Fitting a helical minibinder to a putative intracellular protease/amidase

This site on a putative intracellular protease/amidase asks a binder to do two kinds of chemistry at once: cover a patch of nonpolar side chains, and accommodate the acids, bases and hydroxyls beside it. All the structures and binding outcomes here come from computation, not experiment.

The target sequence is: MVLTSHSDLVNTDSKTGVWLGEFTDPYYEFIDKGYEVTLASPKGGKPPVDPRSQLTENITSSNRRFQKDEKAQKDFEFTNKLEDLHAEDFDAVFFPGGHGPMGDLATDEITAHLVVDFYRQQKPIGAICHGPAALLTAAIEEPELLIDKEVTAFSNAEEKMVGLRDNIPFSLEDRLKTLGAKYTSATIPFTSKVKVSGRLVTGQNPASAEKAAKEVIKLLG

The starting 67-residue binder is: MTEEELYKKMMELIEQGREEEALRLVDEFARENKDDDENKHAGIFFRYMAEYLIRERRERKRREREQ

In silico complex, binder last:
Amino acid sequence: MVLTSHSDLVNTDSKTGVWLGEFTDPYYEFIDKGYEVTLASPKGGKPPVDPRSQLTENITSSNRRFQKDEKAQKDFEFTNKLEDLHAEDFDAVFFPGGHGPMGDLATDEITAHLVVDFYRQQKPIGAICHGPAALLTAAIEEPELLIDKEVTAFSNAEEKMVGLRDNIPFSLEDRLKTLGAKYTSATIPFTSKVKVSGRLVTGQNPASAEKAAKEVIKLLG
Amino acid sequence: MTEEELYKKMMELIEQGREEEALRLVDEFARENKDDDENKHAGIFFRYMAEYLIRERRERKRREREQ
């Protein structure tokens, strides 16, 4: 799993980072199926966590399990530096969201090369919420990653409703469409939506995290 | 109650100007479904949606009065 190292939002002092439930839901789906999960981030070490994802109303069973899981906590504290990892050593890659990926993964060339390598090796790629931002630079090098692919991601409507539309560097929905993807979103904002297109799995929002992980597992299966 | 049933009820209450009832409904749904694997992330985001829709309705009503 590749996690953001970015904590800042545009035009505000509010912090962002990983949406914690979007990490913990997929993490335990993979672990409970017997997969070995390696955690990485662009800078390595502890990824920043979006403070809103730690509010009591947003804490779920997977978050509580993570809080008691000393091994998972240690692995999260000491994520691998992304440049040290190679697609050949893994069977799939997964990108949780939160607004952090918009600020670092979207433009990171190491992330782009890793994504291209997974794509060319025909390995599953999963991304949820703002995690699809990790695909944007890769799609410049490898346009077929996104051209005519059915995808979803955190929508323009959802950005407006959370009040962060002016606090992001670009529209993720619009950028995916510009790169040739067949973007769709759920009729009701914030409800679960997952799209599978070949070996690319995308989830719209935090409610999509578990289903997106399960679809990646099906592709591994 | 499903997310679709919640959405429809929330929209109905908001259109009637029953804003506190809509927010209370959303908050109760979030509490009751916090540990439901399918609904466990809906909490704060459905409240954001309700608050946004309340503001949108208030703005429409304001513009209508100014004409």

The binder's third helix supplies most of the interface. Its Lys40 and His41 engage target Asp25, while its Phe45, Phe46, Tyr48, Met49 and Tyr52 cover the surface around target Met161, Val162, Phe190 and Pro206. The first helix rests against target Ile188 and Thr191. This design is our first lead.

The first variant combines p.Ile44Ser, p.Tyr48Phe and p.Tyr52Phe, which are predicted to make it bind worse. The original third-helix residues lie against target Glu57, Asn58 and Lys160 through Val162. The variant cannot be placed reliably, so its contacts offer no explanation, and no single replacement can be blamed.

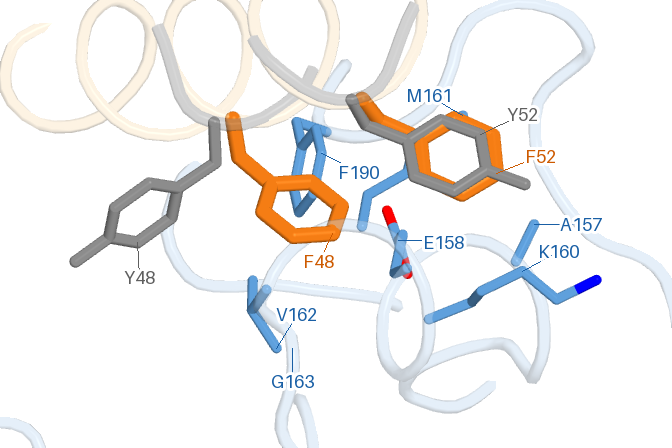
Binder p.Tyr48Phe and p.Tyr52Phe are overlaid on the earlier pose near target Lys160, Met161 and Val162, with old side chains gray, new ones orange and target residues blue. These views use one predicted model apiece and draw its polar contacts as dashes; a bond that most other predictions lack is treated as absent in the text.

Given p.Lys34Glu, p.Lys40Glu and p.Phe45Met, the next variant is expected to surpass the current lead. Binder loop residue 34 trades a hydrogen bond to the target Thr56 backbone for a backbone hydrogen bond with Ser61 and a salt bridge to Arg64. Binder residue 40 leaves target Asp25 to hydrogen-bond with Ser61. Binder Met45 keeps target Phe190 and Pro206 but gives up Trp19 and Val162. Acids plausibly suit the hydroxyl and arginine at this edge, though the three effects cannot be separated. All three replacements are carried forward.

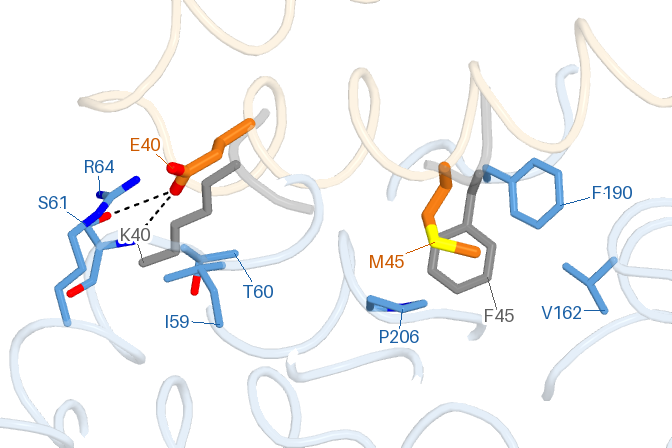
Binder p.Phe45Met and p.Lys40Glu appear with target Ser61, Arg64, Phe190 and Pro206.

After p.Asp37Ser, the binder is predicted to bind more tightly. Its Asp37, early in the third helix, sits near two target acids, Asp25 and Glu210. Serine still touches Glu210 and now hydrogen-bonds to Asp25, so the gain probably comes from exchanging repulsion for a hydrogen bond. This becomes the current lead.

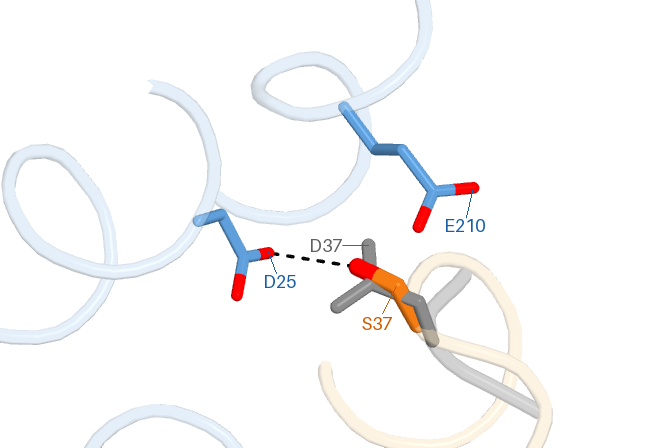
Binder p.Asp37Ser is shown with target Asp25 and Glu210.

Taken on its own, p.Met45His is computed to disfavor binding strongly. Methionine lies against target Phe190 and Pro206, whereas the histidine variant has no dependable binding geometry. A polar ring may be costly to bury there, but that is only an inference.

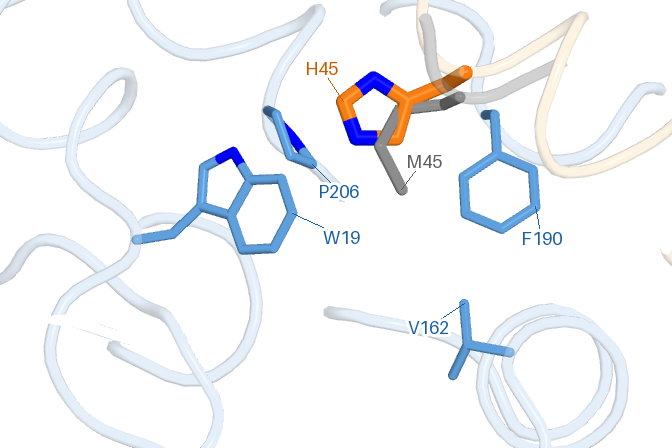
Binder p.Met45His appears among target Trp19, Val162, Phe190 and Pro206.

The predicted effect of p.Phe46Leu on affinity is detrimental. Binder Phe46 spans Ile188, Phe190 and Thr191 in a target loop, which leucine only grazes. The smaller side chain apparently lacks the ring's reach and flat face.

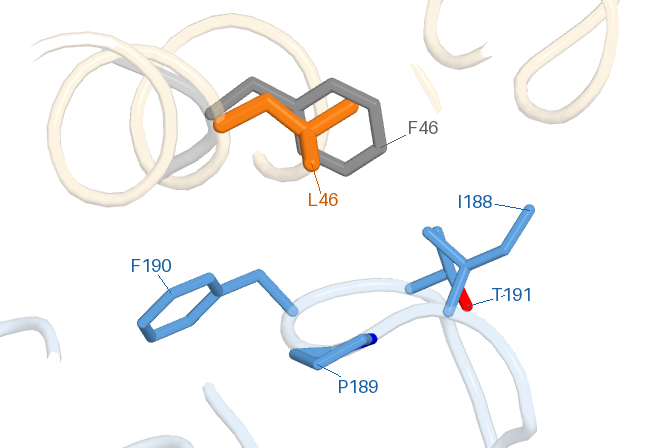
Binder p.Phe46Leu is drawn beside target Ile188 through Thr191.

With p.Tyr7Phe, the modelled binder performs like the current lead. Either ring at this first-helix position rests on target Ile188, suggesting that the hydroxyl adds little. Tyrosine stays.

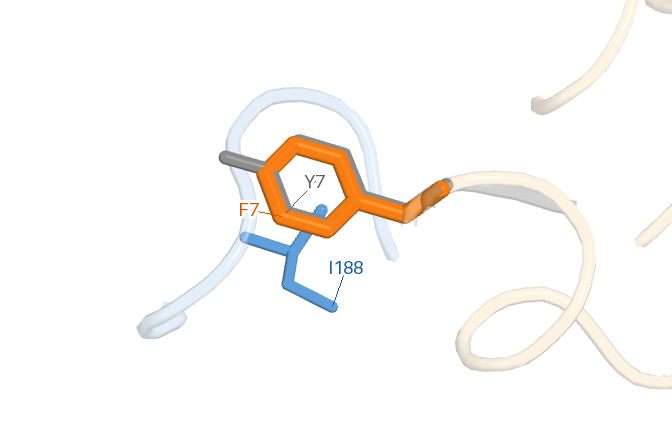
Binder p.Tyr7Phe is shown beside target Ile188.

Introducing p.Glu40Asp makes predicted binding far worse. In the current lead, binder Glu40 contacts target Thr60 and Ser61 and also forms a salt bridge with Arg64. Aspartate, one methylene shorter, keeps the first two but loses the bridge. Binder Glu34 also loses its bonds to target Ser61 and Arg64, and binder Ser37 its bond to target Asp25. With charge unchanged, side-chain length seems to hold this network together.

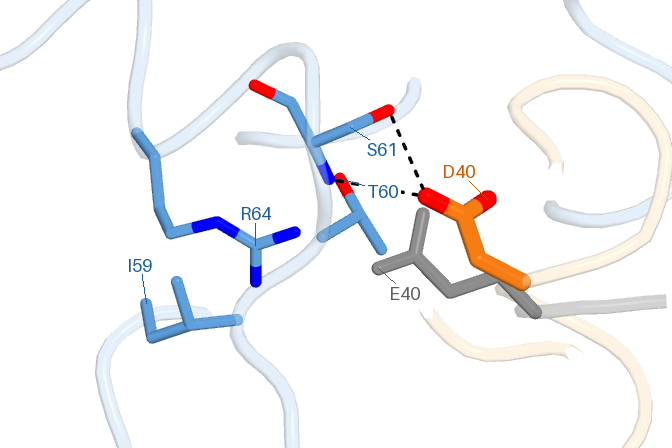
Binder p.Glu40Asp appears with target Thr60, Ser61 and Arg64.

Given p.Tyr52Phe alone, the variant is expected to roughly equal the current lead. The ring loses a hydrogen bond to target Lys160 but still lies against Lys160 and Met161, so packing probably matters more here. This also hints that the first variant's loss involves its other replacements, although the background differs. Tyrosine is retained.

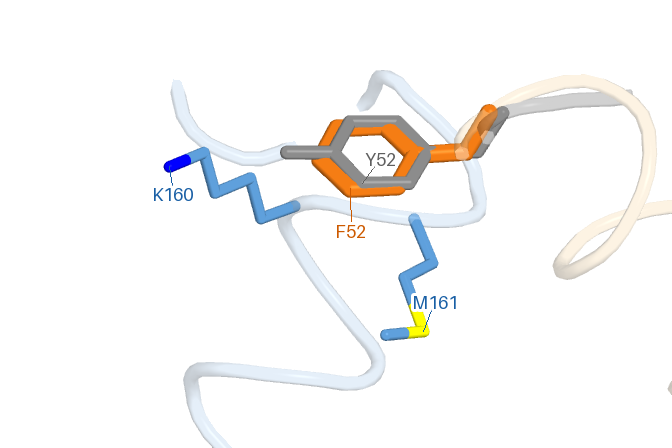
Binder p.Tyr52Phe is drawn with target Lys160 and Met161.

After p.Glu34Lys, p.Glu40Lys and p.Met45Phe, which restore three starting residues, the binder is expected to bind much more loosely. Its Lys40 regains target Asp25, and its Phe45 regains target Trp19 and Val162. However, both glutamate bridges to target Arg64 disappear, and binder Lys34 puts a positive charge near that arginine. Binder Ser37 also loses its hydrogen bond to target Asp25. A recovered bridge from binder Asp35 to target Arg64 seems not to compensate, though again the replacements are judged only as a set.

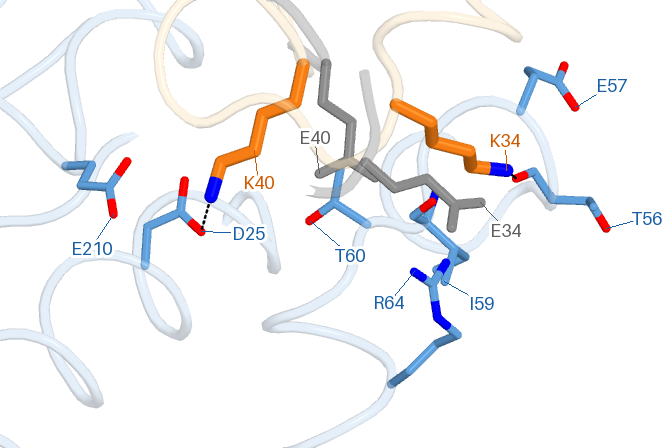
Binder p.Glu40Lys and p.Glu34Lys appear with target Asp25, Thr56, Ile59 and Arg64.

By itself, p.Met45Leu appears to weaken modelled binding. Leucine keeps target Phe190 and Pro206 and adds Ala207, so lost local contact is no explanation. Farther away, binder Glu34 loses its salt bridge to target Arg64 as other polar contacts form, and binder Glu3 leaves target Thr191. Perhaps the branched side chain seats the helix differently from flexible methionine.

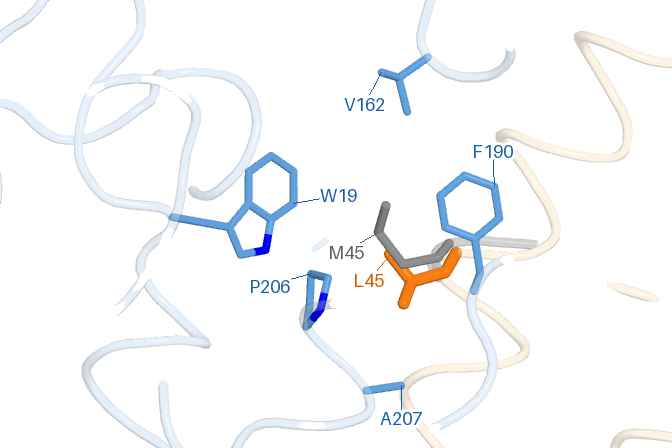
Binder p.Met45Leu is shown with target Phe190, Pro206 and Ala207.

For p.Ile44Met, the computed effect on affinity is unfavorable. Binder Ile44 touches target Asn58, and methionine extends to Glu57 and Thr60 as well. The added contacts do not explain the loss, and isoleucine stays.

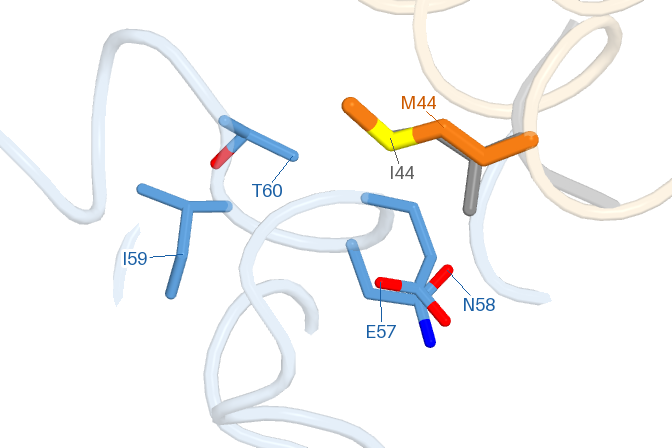
Binder p.Ile44Met is drawn beside target Glu57 through Thr60.

With p.Asn39Lys, the binder is predicted to outperform the current lead. Neither side chain at this third-helix position makes a persistent target contact, so the interface gives no direct reason. Lysine's greater helix propensity or its charge might contribute. The replacement is carried forward.

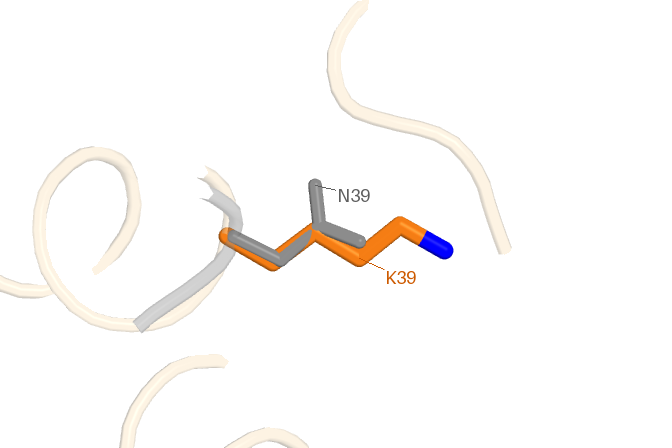
Binder p.Asn39Lys is shown with no target residue near enough to draw.

Together, p.Ala42Tyr, p.Met45Lys and p.Phe46Met make the modelled binding far worse. Binder Ala42 only brushes the target, whereas tyrosine reaches target Ile188, Phe190 and Thr191. Of those same three, binder residue 46 now keeps only Phe190. Binder Lys45 brings a charge against target Trp19, Phe190 and Pro206. Burying that charge and removing the neighboring ring are both plausible costs, but neither is isolated here.

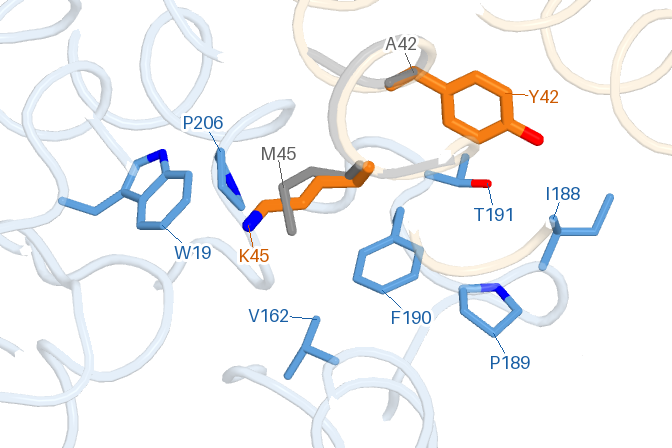
Binder p.Met45Lys and p.Ala42Tyr appear with target Trp19, Ile188, Phe190 and Pro206.

Given p.Phe46Trp, the variant is expected to fall short of the current lead. Tryptophan keeps target Ile188, Phe190 and Thr191 and adds a hydrogen bond to the Pro189 backbone, but binder Tyr48 loses contact with target Val162. The bulkier ring may nudge the helix out of position.

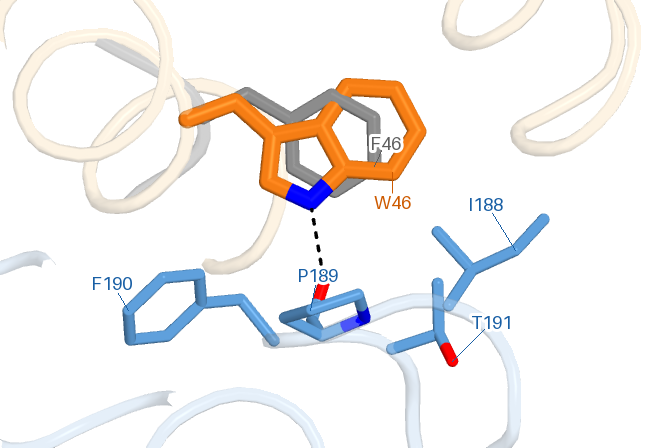
Binder p.Phe46Trp is shown beside target Ile188 through Thr191.

After p.Arg31His, p.Phe46Val and p.Met49Trp, the binder is predicted to bind far more loosely. Its second-helix residue 31 has no lasting target contact in either form. Binder Val46 keeps only target Phe190, and binder Trp49 retains target Met161 and Phe190 but loses Pro189. Binder Tyr52 also leaves target Lys160, while binder Met45 and Tyr48 find new contacts. Poorer coverage of the target loop would agree with the p.Phe46Leu result, though the other replacements may share responsibility.

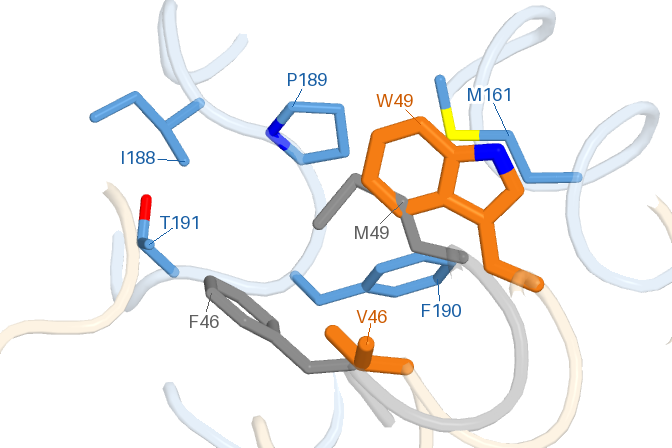
Binder p.Met49Trp and p.Phe46Val appear with target Met161 and Ile188 through Thr191.

The best design overall carries p.Lys34Glu, p.Asp37Ser, p.Asn39Lys, p.Lys40Glu and p.Phe45Met. It is predicted to bind far better than the start, with a confidently modelled interface.

Its sequence is: MTEEELYKKMMELIEQGREEEALRLVDEFARENEDDSEKEHAGIMFRYMAEYLIRERRERKRREREQ

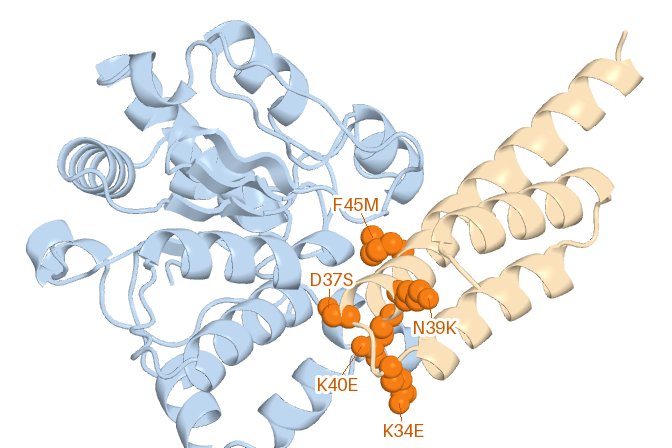
The final complex shows the target in pale blue and the binder in pale orange, with side chains changed from the start as orange spheres.

On the polar side of this site, the predictions favor binder glutamates at 34 and 40 to meet target Ser61 and Arg64, with the full glutamate length at 40. They prefer neutral serine to aspartate at binder 37, beside target Asp25 and Glu210, and lysine to asparagine at binder 39, for reasons the contacts leave open. Binder His41 also bonds to target Asp25, but is never varied.

On the nonpolar side, they favor methionine at binder 45 against target Phe190 and Pro206, and phenylalanine at binder 46 across the Ile188 to Thr191 target loop. Binder Ile44, Tyr48, Met49 and Tyr52 complete that face, and either tyrosine or phenylalanine serves at binder 7 and 52. In the binder, the predictions argue against like charges facing the target's polar edge, histidine or leucine at 45, smaller or larger side chains at 46, and methionine at 44, even where a replacement adds contacts.